A tryptophan on a helix near the end of the chain is the landmark of this site. The target is an HTH araC/xylS-type domain-containing protein from Halomonas sulfidaeris, and the binder is a nanobody.

Target sequence: MIRRYAASLPSNADGWLAGLRDPAVGRALRLLHRDCARHWTVAELAREAGMSRTILSERFTALLGIPPMSYLTSWRMQRAASLLSAGTATLAQITDEIGYESEASFSRAFKRMTGLSPAHWRQSARHR

Starting nanobody: EVQLVESGGGLVQAGGSLRLSCVASGITLSDDPLAWYRQPPGNERDWVATITPEETFYADSVKGRFTVSRDNAKNTLYLQMNSLEPEDTATYYCWDITRFIWGQGTLVTVSS

Predicted complex (target, then binder):
Amino acid sequence: MIRRYAASLPSNADGWLAGLRDPAVGRALRLLHRDCARHWTVAELAREAGMSRTILSERFTALLGIPPMSYLTSWRMQRAASLLSAGTATLAQITDEIGYESEASFSRAFKRMTGLSPAHWRQSARHR
Amino acid sequence: EVQLVESGGGLVQAGGSLRLSCVASGITLSDDPLAWYRQPPGNERDWVATITPEETFYADSVKGRFTVSRDNAKNTLYLQMNSLEPEDTATYYCWDITRFIWGQGTLVTVSS
């Protein structure tokens, strides 16, 4: 059974565990973590990671448990959660930082992913 | 070294109950927003519930039937699932949102 810890590692360990098992998936992970704001397609990610589109999708999902673009969405939302918790970035700044076209689309994705609006998340974080 | 491990899944008849557990190791879960997700067979992952230090949140499809809770002394997140329906059949995952960590999942099958 492939363990899923590669997807849960902090940025200083980006892709190294996945890279031990599948170097090309490791490269794809590093690309997504380093440049999450880029409007990636599966084809572009695969090319830069050294795989065909089909092979990337299959191997990435087998190793990490979710498809590459779903992983990117999840990573963007984690980045947004961190920025919201830090308390200084505006929604517009966060939207740009994570590569969303509008605050409305960011807010919908964030609530779908976390169950909380960005404003509510920020409010909750201030109690810590 | 950081792990989330889900357990408590299994086969249950409609109307039944299960309690899922998610045990963390290598980190302390206190104060982290924690969530449950589920992936029905052949479908995308759906958000189920979130717990913060102050509040709990539920997807409409599970409100009133599911309860999320945590025990910080045991470093464990729970999902109590009552009045289970066949549509609740899925692999359930816990997630530490802040740390971007998922567990391996535990399968729940609800038969009628």

Numbering runs sequentially along each chain, not by an antibody scheme. All structures and outcomes here come from computer models, and none has been checked by experiment.

That tryptophan is the target's Trp121. At the start, the binder's CDR1 and CDR3 touch it, CDR3 also meets the helix from Tyr71 to Gln78, and the framework and CDR2 cover the target's Met113 to Leu116. Each trial mutates the incumbent, the best design so far. Mutated residues always belong to the binder, and the residues they contact belong to the target.

## Trial 1: T98Y

Thr98 in CDR3 makes only a backbone hydrogen bond to Gln78. What does a much larger tyrosine do here?

Prediction: A large gain, and T98Y is carried forward. Tyr98 keeps that bond, packs against Ala81, Ser82, Ser85, Trp121 and His127, and hydrogen-bonds to Trp121 and the Ala125 backbone. It seems to fill space between two helices that threonine cannot reach.

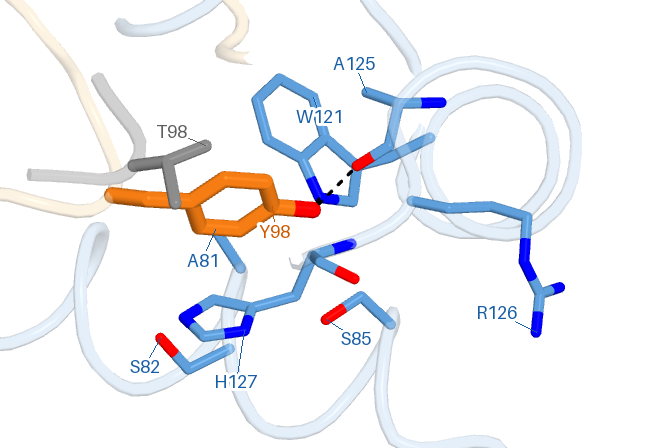
T98Y near the target's Ala81, Ser85 and Trp121, with the old side chain gray, the new one orange and target residues blue. Here and below, any dashes link polar atoms that lie close in one sampled model; the description keeps to bonds found in a majority of the models.

## Trial 2: Y98S

Tyr98 now spans from Ala81 to Trp121. Can serine, a hydroxyl without the ring, do the same job?

Prediction: This design is predicted to bind far worse. Ser98 retains just the backbone bond to Gln78, as threonine did, and is probably too short to reach the other partners.

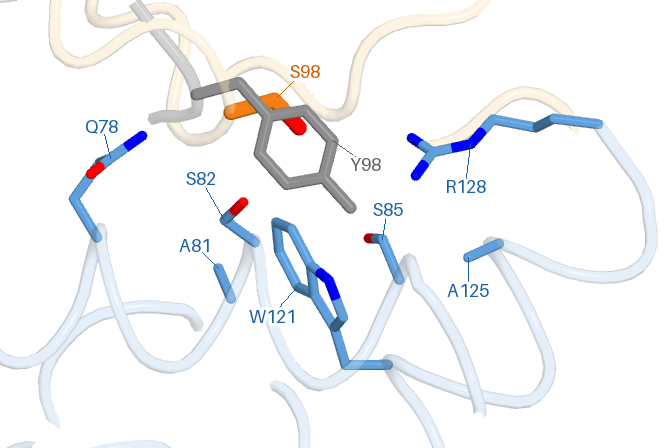
Y98S with the target's Gln78, Ala81, Ser85 and Trp121.

## Trial 3: T50Q

Thr50 in CDR2 hydrogen-bonds to the Thr114 backbone and rests against Leu116. How does a longer polar residue fare?

Prediction: A large loss, with no reliable binding position found. Glutamine may be too long for a spot so close to the target's backbone.

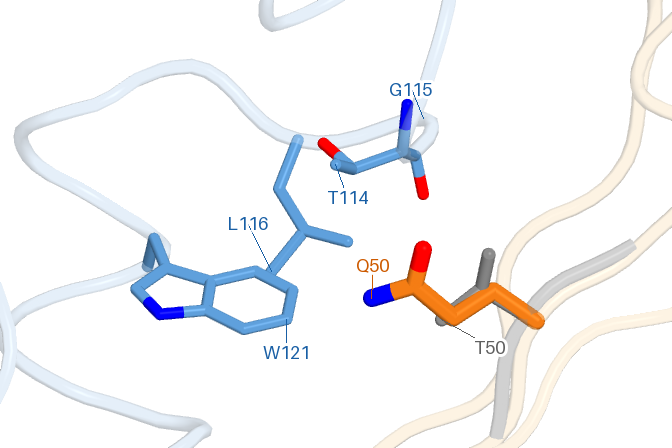
T50Q laid onto the earlier design's pose, by the target's Thr114 and Leu116.

## Trial 4: P33H

Pro33 in CDR1 lies against Trp121 and Ala125. What changes with histidine?

Prediction: The variant is predicted to bind better and becomes the incumbent. The binder shifts, and its His33 packs on Trp121 and hydrogen-bonds to Ser124, while its Glu55 gives up a bond to that serine. A ring that can both pack and hydrogen-bond plausibly suits these neighbors.

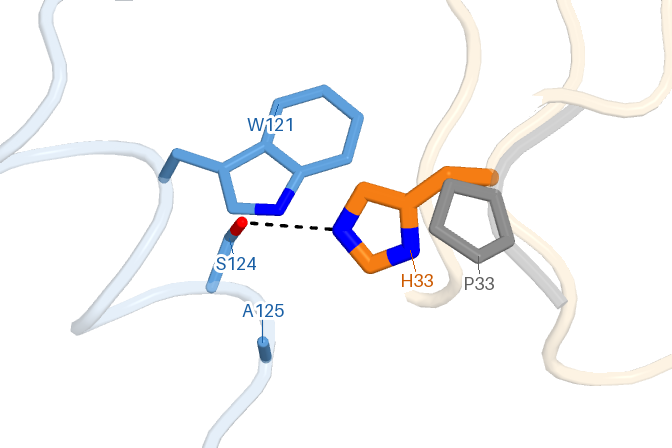
P33H beside the target's Trp121, Ser124 and Ala125.

## Trial 5: R99N and F100S

In CDR3, Arg99 grazes Ser11 and Asn12. Phe100 packs against the target's His33, Tyr71, Ser74, Trp75 and Gln78, and its backbone bonds to Ser11. What if both become small and polar?

Prediction: The pair brings a large loss, and the model cannot place the binder with confidence. Removing a ring from such aromatic surroundings is the likelier cause, though the two effects cannot be separated.

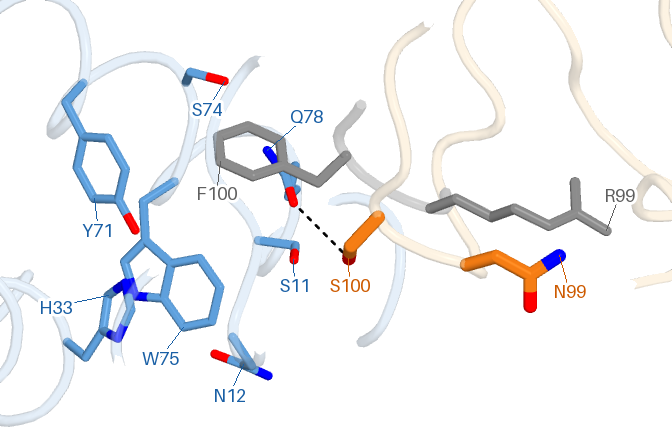
R99N and F100S with the target's Ser11, Asn12, Tyr71 and Trp75.

## Trial 6: F100I

Phe100 sits among the target's His33, Tyr71 and Trp75. Is isoleucine, hydrophobic but not aromatic, a substitute?

Prediction: The design is predicted to bind much worse. Ile100 still touches Tyr71, Trp75 and Gln78, but loses the target's His33, Ser74 and Ser11 as the binder moves. A branched side chain probably fills this pocket less well than a flat ring.

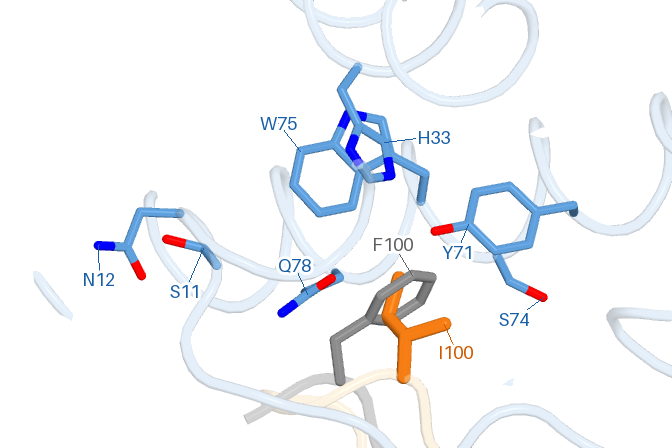
F100I among the target's His33, Tyr71, Ser74 and Trp75.

## Trial 7: Y98F and I101D

In the incumbent, Tyr98 packs on Ala81, Ser85 and Trp121 and hydrogen-bonds to the last two. Ile101, also in CDR3, touches Ser11. What follows from removing the hydroxyl at 98 and adding a charge at 101?

Prediction: A large loss follows. The binder shifts, Phe98 packs on Ala81 and Trp121 without any hydrogen bonds, and Asp101 finds no lasting partner. Either mutation could contribute.

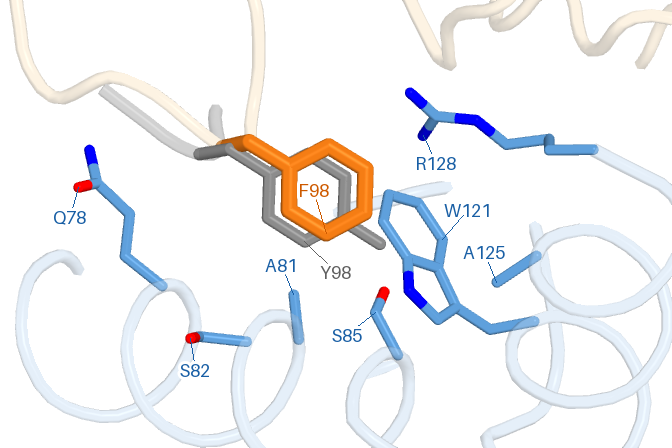
Y98F near the target's Ala81, Ser85 and Trp121.

## Trial 8: W95D and Y98F

Trp95 in CDR3 leans on Ser74, while Tyr98 bonds to Ser85 and Trp121. How does aspartate at 95 combine with phenylalanine at 98?

Prediction: This pair is predicted to bind far worse. The binder moves and Asp95 makes no stable contact. Phe98 keeps the Gln78 backbone bond and packs on Ala81 and Trp121, but has no side-chain hydrogen bonds. Two losses sharing Y98F cast suspicion on it without isolating it.

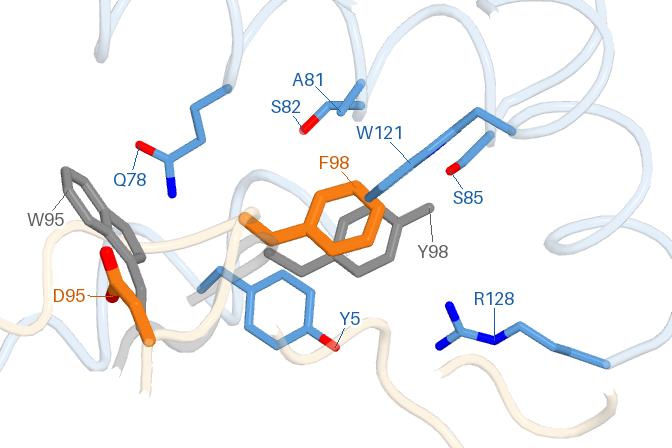
W95D and Y98F with the target's Gln78, Ala81, Ser85 and Trp121.

## Trial 9: T50I

Thr50 bonds to the Thr114 backbone next to Leu116. Does isoleucine, branched like threonine but nonpolar, fit?

Prediction: A large loss, with no dependable model of the complex. Isoleucine lacks the hydroxyl and, like glutamine, is bigger, so the position seems to need a compact hydrogen-bonding residue.

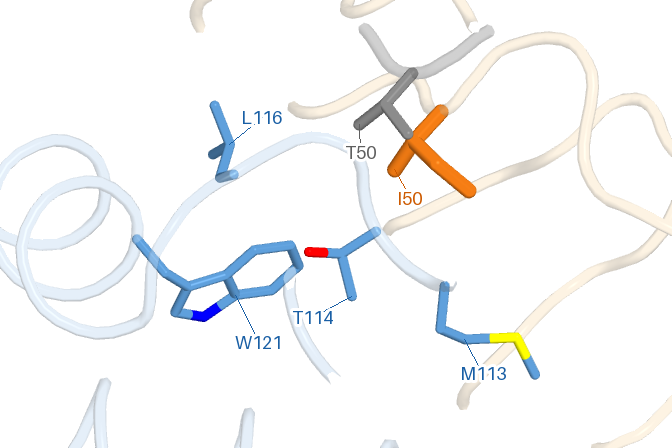
T50I by the target's Met113, Thr114 and Leu116.

## Trial 10: F100H and I101L

Phe100 occupies the pocket by Tyr71 and Trp75, and Ile101 touches Ser11. What do a polar ring and a leucine offer?

Prediction: They are predicted to bind worse, though by less than F100I. In a shifted pose, His100 packs on Tyr71, Ser74, Trp75 and Gln78 and hydrogen-bonds to Ser74, but misses the target's His33. Neither residue holds on to Ser11. Keeping a ring may soften the loss, but its effect is mixed with that of Leu101.

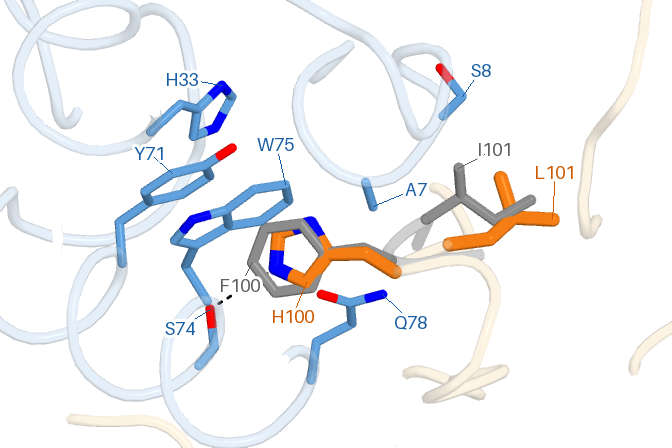
F100H and I101L with the target's His33, Tyr71, Ser74 and Trp75.

## Trial 11: T52S and W95F

Thr52 in CDR2 only brushes Leu116 and Ser124, and Trp95 packs on Ser74. What happens when both are trimmed?

Prediction: A gain results, and both mutations join the incumbent. Ser52 skims Ser124, and Phe95 has no persistent contact. The new contacts arise in CDR1, where the binder's Asp31 and Asp32 hydrogen-bond to Arg126 and Asp32 packs on Ala125. The mutated residues' own contacts do not explain the gain, and neither can be credited alone.

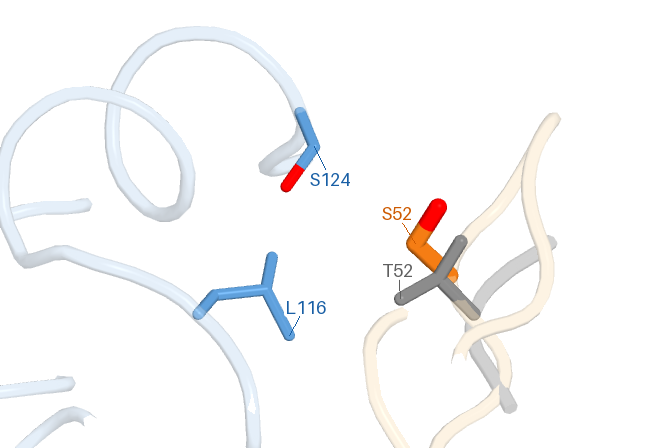
T52S near the target's Leu116 and Ser124.

## Trial 12: S52D and F57L

Ser52 lightly touches Ser124, while Phe57 in CDR2 covers Leu116 and His120. How do aspartate and leucine compare?

Prediction: The loss is large, and no convincing pose emerges. The new charge, the missing ring or both could be responsible.

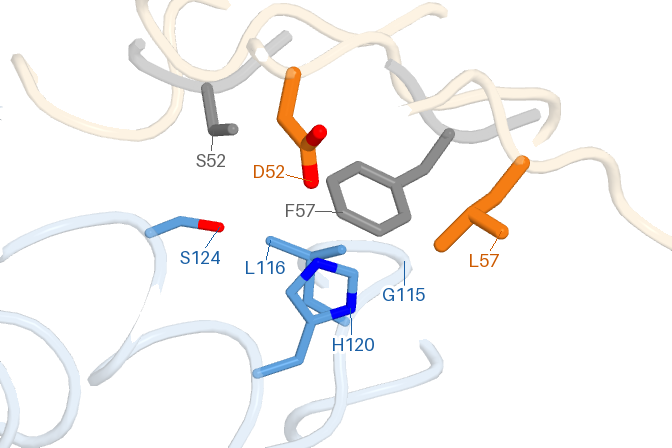
S52D and F57L with the target's Leu116, His120 and Ser124.

## Trial 13: Y98T and F100N

Tyr98 reaches Ser85 and Trp121, and Phe100 nestles by Tyr71 and Trp75. Can threonine and asparagine replace them?

Prediction: The variant is predicted to bind far worse, and its placement is uncertain. It undoes the first gain and removes a second ring, probably weakening CDR3 on both sides of Gln78.

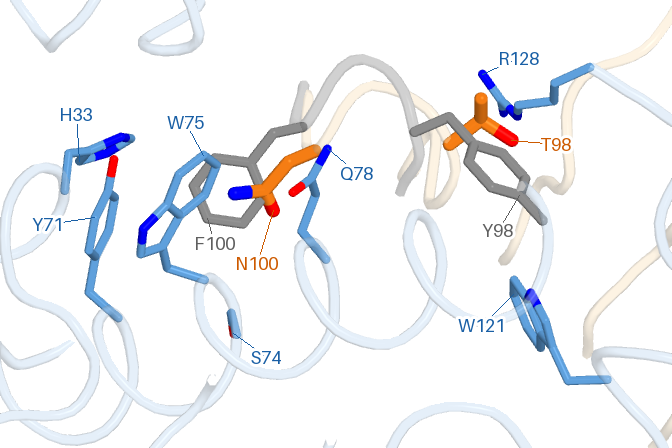
Y98T and F100N laid onto the earlier design's pose, with the target's Tyr71, Trp75, Gln78 and Trp121.

## Trial 14: F100Q

Phe100 touches the polar Ser74 and Gln78 as well as aromatic residues. Does glutamine suit that mixture?

Prediction: A large loss, without a trustworthy pose. This single mutation suggests that a flexible amide cannot replace the ring's packing.

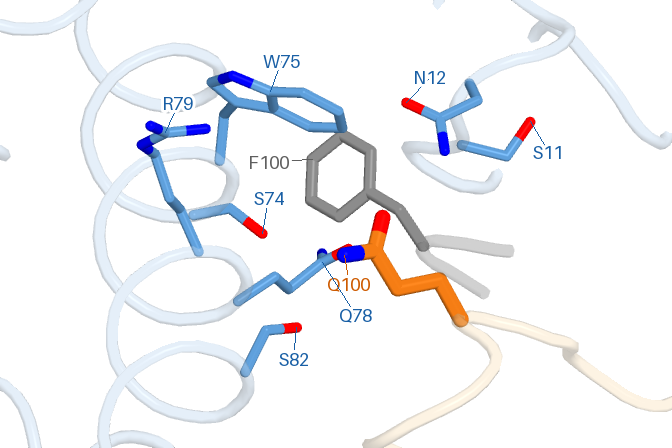
F100Q near the target's Ser74, Trp75 and Gln78.

## Trial 15: F100Y

Phe100 packs against the target's His33, Tyr71, Ser74, Trp75 and Gln78. What does adding a hydroxyl do?

Prediction: Even this small change is predicted to bind far worse. Tyr100 touches only Gln78, and distant contacts go too, including the bond from the binder's Glu55 to His120. The pocket may have no room for the hydroxyl, so a ring alone is not enough.

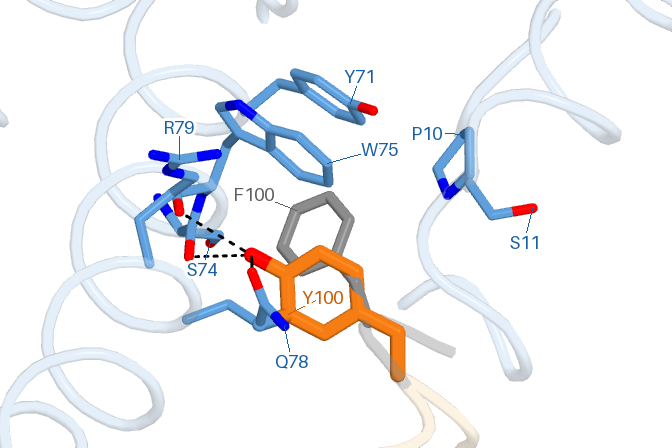
F100Y with the target's Tyr71, Trp75 and Gln78.

## Trial 16: H33D

The binder's His33 packs on Trp121 and Ala125 and bonds to Ser124. Can aspartate, which also hydrogen-bonds, take over?

Prediction: A large loss, and the model settles on no clear pose. Histidine and proline both offer a ring to Trp121, whereas aspartate probably puts an unwelcome charge against it.

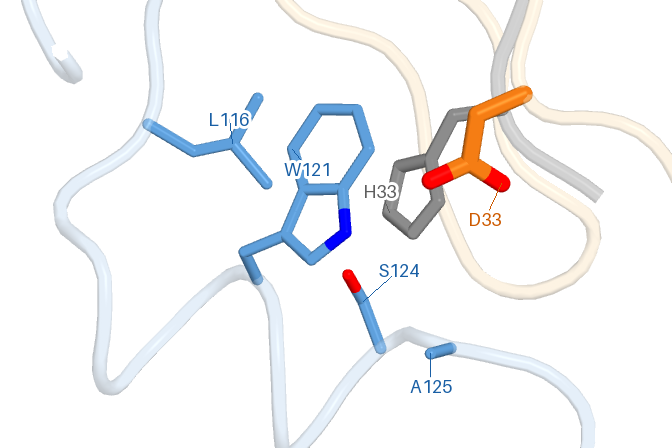
H33D laid onto the earlier design's pose, by the target's Trp121, Ser124 and Ala125.

## Trial 17: P53N

Pro53 in CDR2 rests against Arg126. How does the more flexible asparagine fare?

Prediction: It is predicted to bind much worse, with no secure placement. One contact hardly explains so much; proline may also hold the loop in shape.

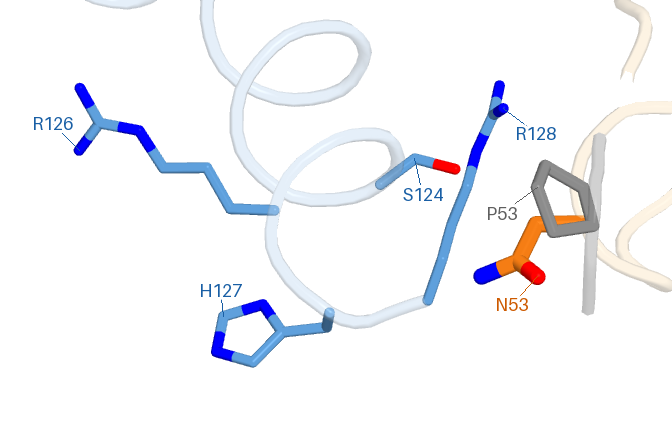
P53N near the target's Ser124 and Arg126.

## Trial 18: Y98F

Tyr98 packs on Ala81 and hydrogen-bonds to Ser85 and Trp121. What happens when its hydroxyl is the only thing removed?

Prediction: The result is a large loss, with no well-defined complex. Y98F is thus costly by itself, presumably through those missing bonds. Together with the serine and threonine results, this suggests that position 98 needs both the hydroxyl and the ring that positions it.

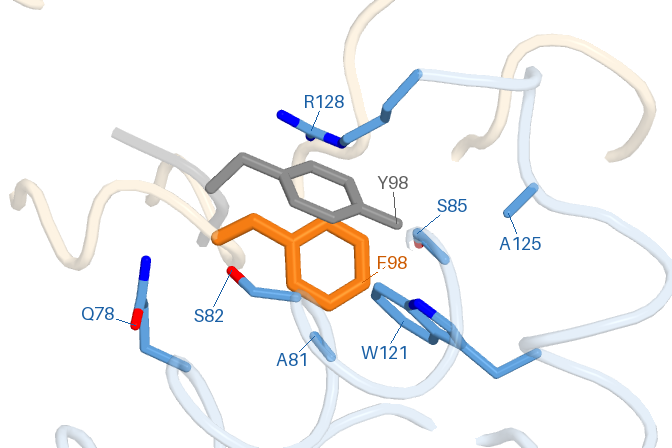
Y98F laid onto the earlier design's pose, with the target's Ala81, Ser85 and Trp121.

## Trial 19: I97F

Ile97 in CDR3 packs among Met77, Gln78, Ala81 and Trp121. What does a bulkier phenylalanine do?

Prediction: A loss, though not a large one. Phe97 touches Thr114 and Trp121 and makes a backbone bond to Gln78, but leaves Met77 and Ala81. The binder's Asp32 also loses Ala125 and Arg126. The ring may be too big for the recess that isoleucine fills.

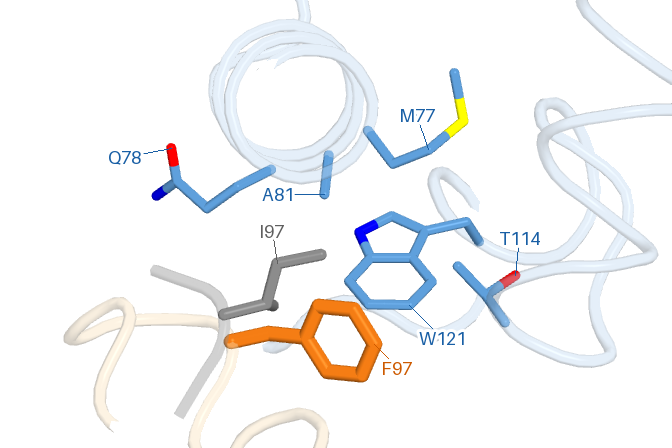
I97F among the target's Met77, Ala81, Thr114 and Trp121.

## What this target wants

The best design is the incumbent from trial 11, carrying P33H, T52S, W95F and T98Y. It is predicted to bind far better than the starting nanobody, with a confidently modelled interface.

Final nanobody: EVQLVESGGGLVQAGGSLRLSCVASGITLSDDHLAWYRQPPGNERDWVATISPEETFYADSVKGRFTVSRDNAKNTLYLQMNSLEPEDTATYYCFDIYRFIWGQGTLVTVSS

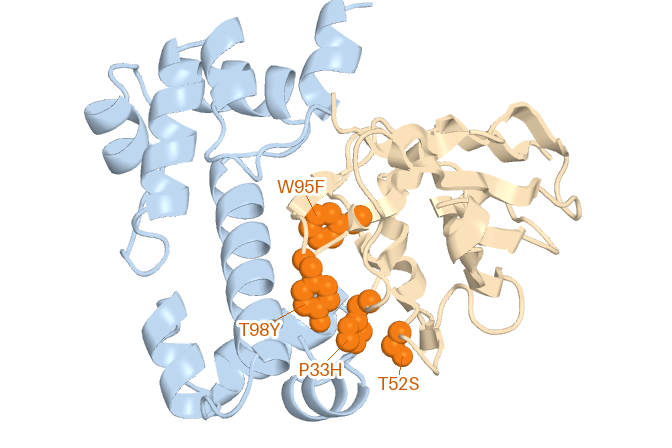
The final complex, with the target pale blue, the binder pale orange and the side chains that differ from the start as orange spheres.

The predictions favor surrounding the target's Trp121 with three binder residues: a tyrosine at 98 that also bonds to Ser85, a histidine at 33 that reaches Ser124, and an isoleucine at 97 that fits against Met77 and Ala81. In the pocket by the target's Tyr71 and Trp75, they favor phenylalanine at 100 over every alternative tried. In CDR2, they favor a compact threonine at 50 for the target's Thr114 backbone and a proline at 53 beside its Arg126. Ser52 and Phe95 are supported only as a pair.

The modelled interface also relies on binder residues never varied alone: Asp31 forms a salt bridge with the target's Arg126, Tyr37 and Trp47 cover its Met113 to Gly115, and Glu55 and Phe57 meet its His120.

The predictions argue against shrinking residue 98 or removing its hydroxyl, adding a hydroxyl or losing the ring at 100, enlarging 50 or 97, and placing a negative charge at 33.